# Mutations in a helical minibinder against ribosomal protein uS9

The starting design was a 65-residue minibinder modelled against uS9, a protein of the bacterial small ribosomal subunit. All structures and changes in binding described here are computational predictions, not experimental observations.

Target sequence: MAEHKSPSGQVQYVGTGRRKCAVARVFLRPGEGKITINGRTPEDYFPTSAHRLRITQPLQVTDATEKFDLVVLTNGGGLNGQADAIRMGLARALQDFDLELRQILKKEGFLRRDPRKHERKKYGRPGARKRFQYSKR

Starting binder sequence: GEEEKAEIDDYVFDLGVAQAEFLELVKRLFPDDPELIEAVEEGNSEFMEAVGKIMDKMFEELDAQ

Predicted structure:
Amino acid sequence: MAEHKSPSGQVQYVGTGRRKCAVARVFLRPGEGKITINGRTPEDYFPTSAHRLRITQPLQVTDATEKFDLVVLTNGGGLNGQADAIRMGLARALQDFDLELRQILKKEGFLRRDPRKHERKKYGRPGARKRFQYSKR
Amino acid sequence: GEEEKAEIDDYVFDLGVAQAEFLELVKRLFPDDPELIEAVEEGNSEFMEAVGKIMDKMFEELDAQ
Repeated sequence: MAEHKSPSGQVQYVGTGRRKCAVARVFLRPGEGKITINGRTPEDYFPTSAHRLRITQPLQVTDATEKFDLVVLTNGGGLNGQADAIRMGLARALQDFDLELRQILKKEGFLRRDPRKHERKKYGRPGARKRFQYSKR
Repeated sequence: GEEEKAEIDDYVFDLGVAQAEFLELVKRLFPDDPELIEAVEEGNSEFMEAVGKIMDKMFEELDAQ
């Protein structure tokens, strides 16, 4: 038997992430841990296990592994940038699901576009200090 | 508005699930045809990239209303 399974009215959380030229939209629904990326499995899309582990880090640190089904749309950049963008989008969707998760997701740096940029923004203000750092090479 | 964006997001989730289910069906029915399986994988990826760009434009137009 085949029923149309459009889940109208289901609870869904959406987060977007960006890293350089990469963009990811992460759609989160309560489920059993199924993940698709651009209509493919994570193993098909990211051959390297390091990338596959990176994109699931927000689920691991929030103890939410296998509690959600994920659909991911991503484009732009390379696989590294896309993995970072997905991780950020997933963290944002999880924060929307449960605001109490925000603190650990923020502490791990998953909510920022580039975790190094937080320190670099404090350091890299357009000003006289950049001139000294540029000339050291 | 936000209601239209949420409706679009809801359909896109279902579309992603349907594509993945179609790929699993192809793998089950034609397990010894790696060229066919690869074609479906690439087709899914190309289509979903296009969907993402279309969503950007749809959201821009909704914001302009």

The binder laid two helices across the target's strands and neighbouring loops. On helix 1, D9, V12 and F13 gathered around target F27, while D10 and D14 formed salt bridges with target R29. Farther along, binder A20 lay against target T36, and binder K27 paired with target D44. Helix 2 ran from the target's N38–R40 loop, past L73 and N75, to R25.

## E49Q

The E49Q mutation on helix 2 was predicted to be helpful. Glutamine rested against target N75 just as glutamate had. Elsewhere, binder L23 gained a contact with target R40, and binder E41 stopped packing against target D44. A neutral amide may suit the neighbouring asparagine better than a carboxylate, which is costly to shield from water. This candidate became the parent sequence.

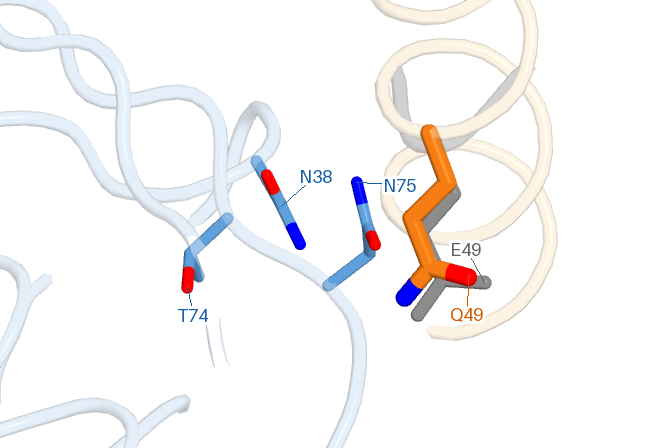
E49Q is shown near target N38, T74 and N75, with the old side chain gray, the new one orange and target residues blue. Each close-up shows one of several predicted models, with close polar atoms joined by dashes; the text goes by what most predictions agree on, which may be fewer bonds.

## D56F

The D56F candidate underperformed the parent sequence in silico. On helix 2, aspartate had formed a salt bridge with target R25, whereas phenylalanine spread over target V23, A24, R25, L73, T74 and N75. Binder D9 took up a bridge to R25 and binder S45 reached target R40, but binder A20, L23 and K27 lost their respective contacts with target T36, R40 and D44. The ring's new packing apparently did not repay these losses, and D56 stayed.

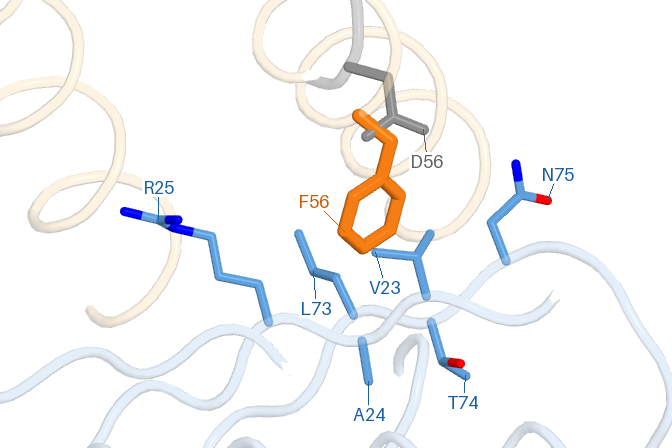
D56F is shown among target V23–R25 and L73–N75, with the old binder laid onto the new pose.

## E7Y

Introducing E7Y near the start of helix 1 was predicted to be very harmful. Glutamate had leaned against target P7, in a loop, and with tyrosine the binder could not be placed reliably. That modest contact does not explain so large an effect.

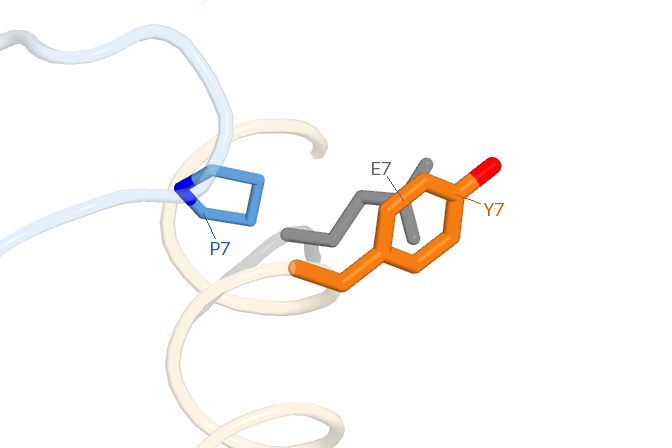
E7Y is shown beside target P7, with the variant laid onto the earlier design's pose.

## M48I

With M48I on helix 2, the binder underperformed in silico. Isoleucine kept methionine's contacts with target N38 and L73, but the hydrogen bond between the backbones of binder S45 and target N38 disappeared. Isoleucine branches close to the backbone and may have fitted this loop less easily than flexible methionine, which was retained.

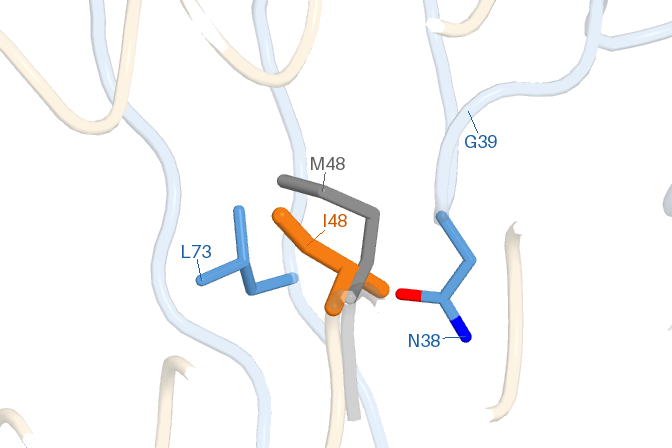
M48I is shown with target N38, G39 and L73.

## D14E

The D14E mutation was predicted to be harmless, leaving the binder about level with the parent sequence. Either acid on helix 1 formed a salt bridge with target R29, and binder E41 regained its packing against target D44. The long arginine could probably accommodate the extra methylene group. With no clear gain, D14 was kept.

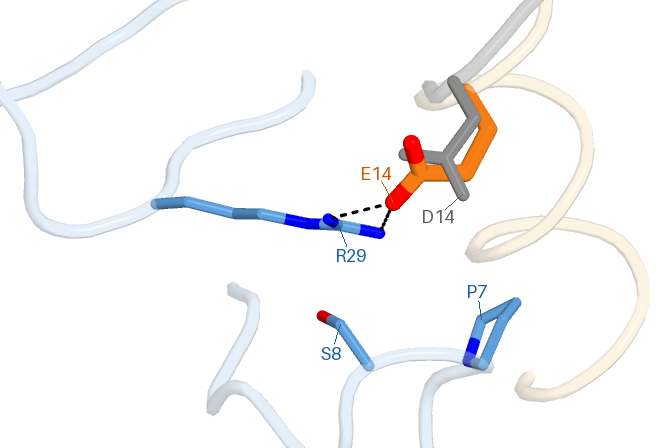
D14E is shown near target P7, S8 and R29.

## M55G

Making the M55G mutation on helix 2 was predicted to be harmful. Methionine had covered target R25 and F27, while glycine only grazed target R18. The binder shifted, separating its D10 from target S6 and its L23 from target R40. Removing the side chain probably cost both nonpolar packing and helix stability, since glycine makes a backbone more flexible.

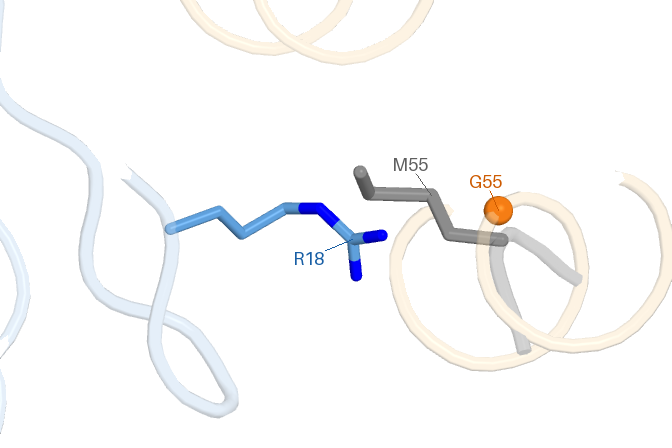
M55G is shown near target R18, with the old binder superimposed on the new pose.

## F13I

The F13I candidate underperformed by a wide margin in silico. From helix 1, phenylalanine had contacted target Q12, F27, R29, D69 and V71, and isoleucine yielded no dependable binding arrangement. Although also hydrophobic, its short, branched side chain probably could not cover this patch as a flat ring did.

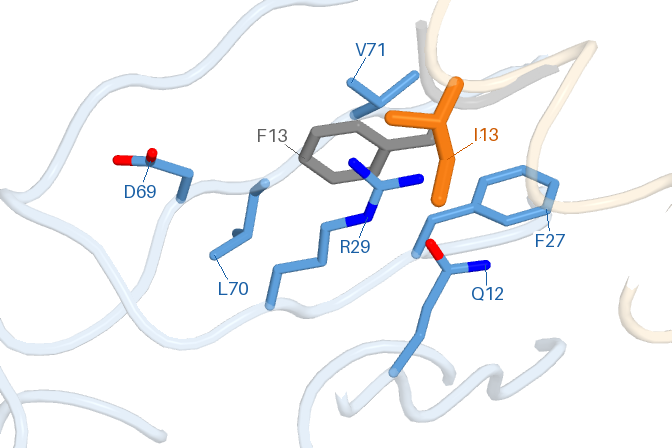
F13I is overlaid on the earlier design's pose, among target Q12, F27, R29 and D69–V71.

## E41D

Shortening an acid on helix 2 through E41D was predicted to be strongly harmful. Glutamate had lain along target R40, close to the like charge of target D44. With aspartate, the binder's position became uncertain. Because the charge was unchanged, the loss may reflect poorer reach toward R40 or aspartate's weaker tendency to form helices.

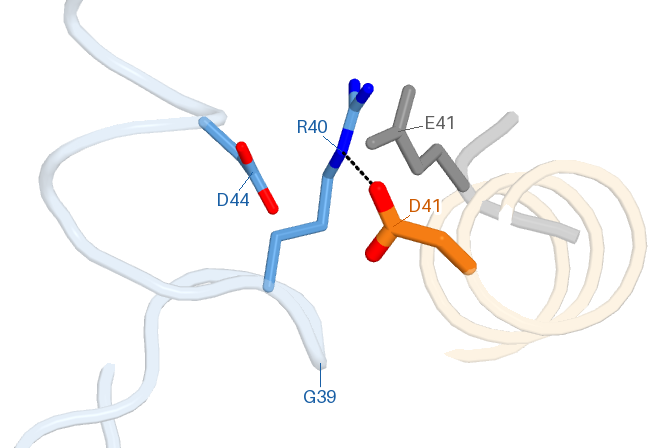
E41D is shown with target G39, R40 and D44.

## F13M

The F13M candidate fell far short of the parent sequence, underperforming in silico. No convincing complex emerged once methionine replaced the ring that had lain against target F27, R29 and V71. Methionine is long, nonpolar and adaptable, so the result suggested that reach and hydrophobicity were insufficient without a broad, rigid face.

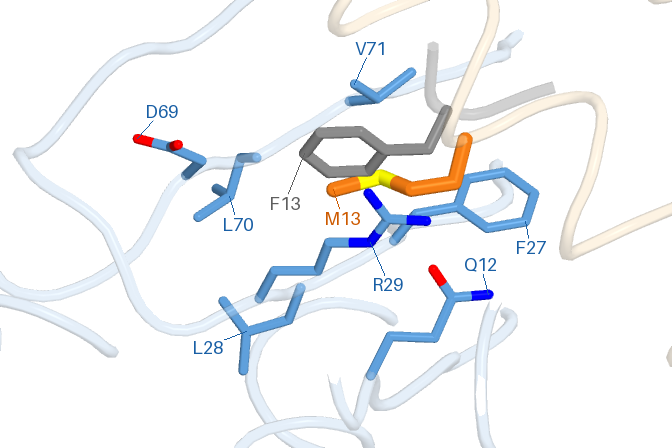
F13M is shown among target Q12, F27–R29 and D69–V71.

## A20L

The A20L mutation on helix 1 was predicted to be very harmful. Alanine's methyl group had sat against target T36, and leucine left the binder without a well-defined placement. A small residue can let a helix approach a strand closely, and the bulkier leucine may have forced the surfaces apart.

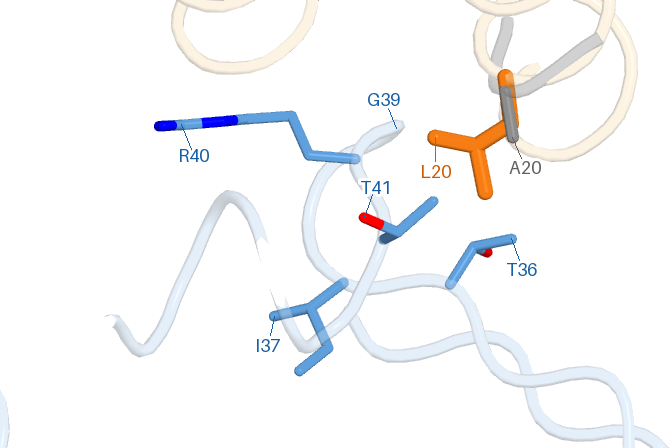
A20L is overlaid on the earlier design's pose, near target T36, I37 and G39–T41.

## F13E

With F13E, the binder underperformed severely in silico. The phenylalanine contacts around target F27 and V71 gave way to a complex that could not be modelled with confidence. Target R29 might have offered glutamate a partner, but the mutation removed the ring and would probably have put a charge against nonpolar surface, near acidic target D69.

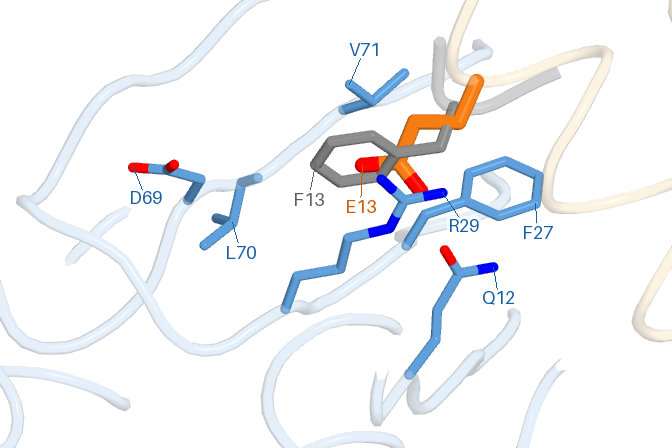
F13E is shown on the earlier design's pose, with target Q12, F27, R29 and D69–V71.

## E7H

The E7H mutation was predicted to be harmful. Histidine preserved the contact with target P7, but on the other helix the backbone of binder G52 lost its hydrogen bond to target R25. The local contacts do not explain that distant change. Since tyrosine also did poorly, binder position 7 may favor glutamate's charge or helix-forming tendency over a ring.

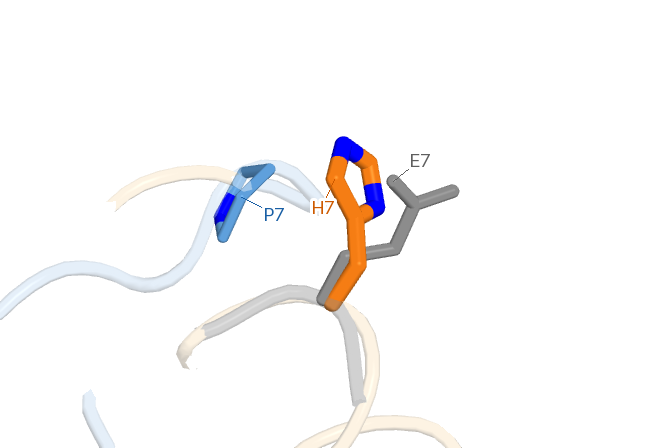
E7H is shown beside target P7.

## K27Y

The K27Y candidate greatly underperformed in silico. Lysine on helix 1 had formed a salt bridge with target D44, and the tyrosine variant had no trustworthy position on the target. A stiff, neutral ring cannot reproduce that charge pair, which may have helped secure this end of the interface. The parent sequence still carried only E49Q.

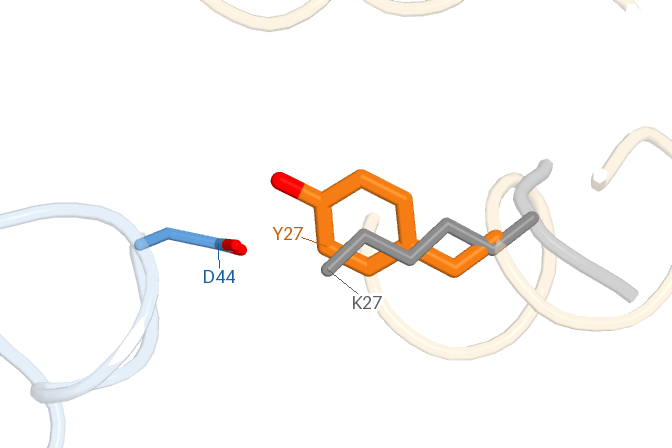
K27Y is overlaid on the earlier design's pose, beside target D44.

## F13Y

Adding a hydroxyl group through F13Y was predicted to be helpful. Tyrosine kept the contacts with target Q12, F27, R29 and V71 but not D69, and binder D10 stopped packing against target S6. The retained ring probably preserved the fit, although no new hydrogen bond appeared to explain the improvement. The parent sequence became F13Y/E49Q.

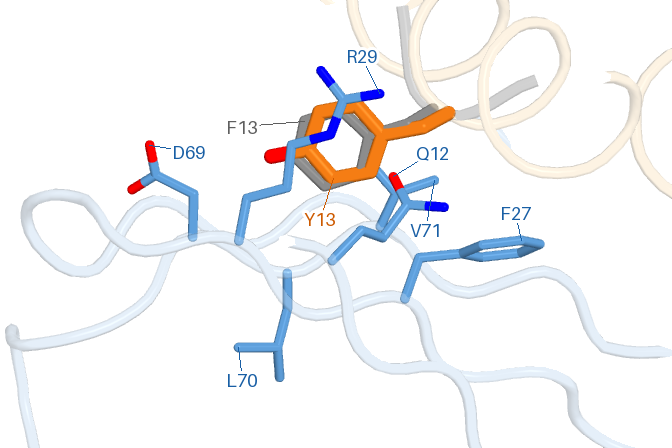
F13Y is shown among target Q12, F27, R29 and D69–V71.

## D9G

The D9G candidate underperformed the new parent sequence in silico. Aspartate on helix 1 had rested against target V14 and F27, whereas glycine offered only a backbone hydrogen bond to target Q12. Even a charged side chain can supply useful packing, and its removal may also have loosened the helix.

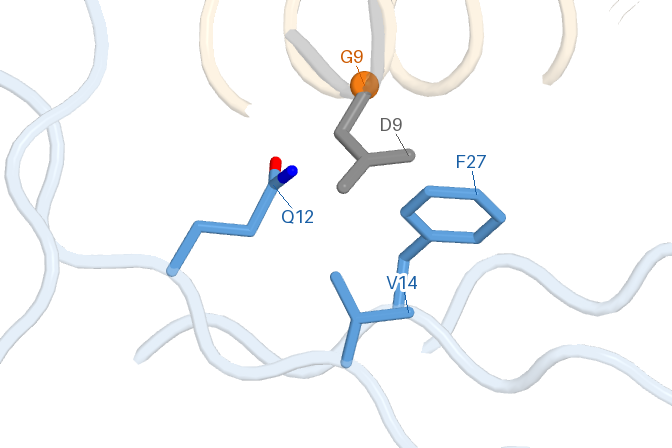
D9G is shown with target Q12, V14 and F27.

## Y13S

The Y13S mutation was predicted to be highly harmful. Tyrosine had spanned target Q12, F27, R29 and V71, while serine gave no reliable docked structure. Both residues carry a hydroxyl, so the comparison suggested that this group was of little use without the ring beneath it. Y13 was retained.

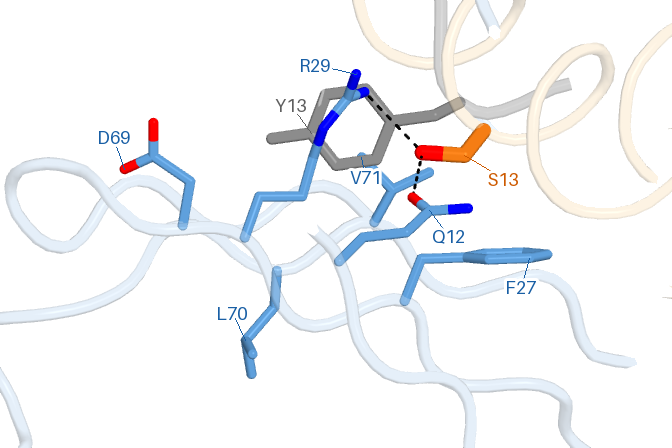
Y13S is shown near target Q12, F27, R29 and D69–V71.

## S45T

With S45T on helix 2, the binder outperformed the parent sequence in silico. Serine had shared a backbone hydrogen bond with target N38. Threonine instead packed against N38 and hydrogen-bonded to target R40. Binder Q49 also gained a hydrogen bond to the backbone of target T74, and binder D10 again lay against target S6. The added methyl group may have seated the helix more snugly against the loop, and the mutation joined the parent sequence.

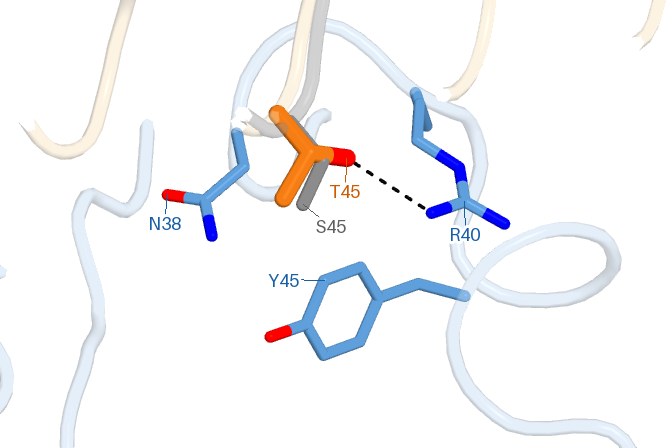
S45T is shown with target N38, R40 and Y45.

## Y13D

The Y13D mutation was predicted to be very harmful. With tyrosine's packing against target Q12, F27, R29 and V71 removed, the binder could not be positioned with any certainty. Aspartate is short and charged, and like the other nonaromatic replacements it probably could not cover this surface. The parent sequence was unchanged.

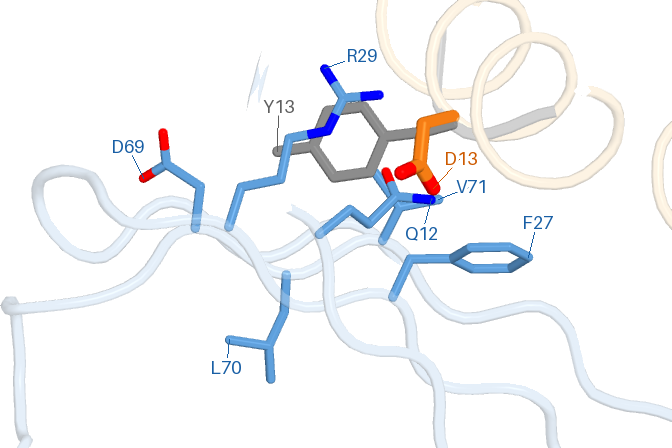
Y13D is overlaid on the earlier design's pose, among target Q12, F27, R29 and D69–V71.

## F13Y/S45T/E49Q

The best design in the series combined F13Y/S45T/E49Q. It far outperformed the starting design in silico, and its interface was predicted with confidence.

Its sequence was: GEEEKAEIDDYVYDLGVAQAEFLELVKRLFPDDPELIEAVEEGNTEFMQAVGKIMDKMFEELDAQ

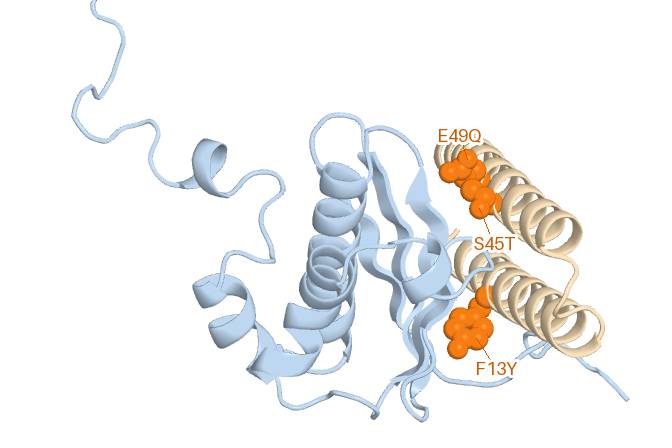
The whole final complex is shown with the target pale blue, the binder pale orange and the side chains that differ from the start as orange spheres.

## What uS9 wants from a binder

The predictions most consistently favored an aromatic ring at binder position 13, lying against target F27, R29 and V71, with tyrosine ahead of phenylalanine. Elsewhere on helix 1, they favored glutamate at 7, a side chain at 9 to meet target V14 and F27, a small residue at 20 opposite target T36, and lysine at 27 for target D44. Either acid served at 14, facing target R29.

On helix 2, they favored the reach of glutamate at 41 and threonine at 45 along the target's N38–R40 loop, with neutral glutamine at 49 beside target T74 and N75. Methionines at 48 and 55 supplied packing, and aspartate at 56 paired with target R25.

The predictions argued against nonaromatic residues at binder position 13, glycine at 9 or 55, added bulk at 20, and rings in place of the charged residues at 7, 27 and 56. Even the seemingly conservative E41D and M48I were disfavored, so side-chain length and shape appeared to matter alongside charge and hydrophobicity.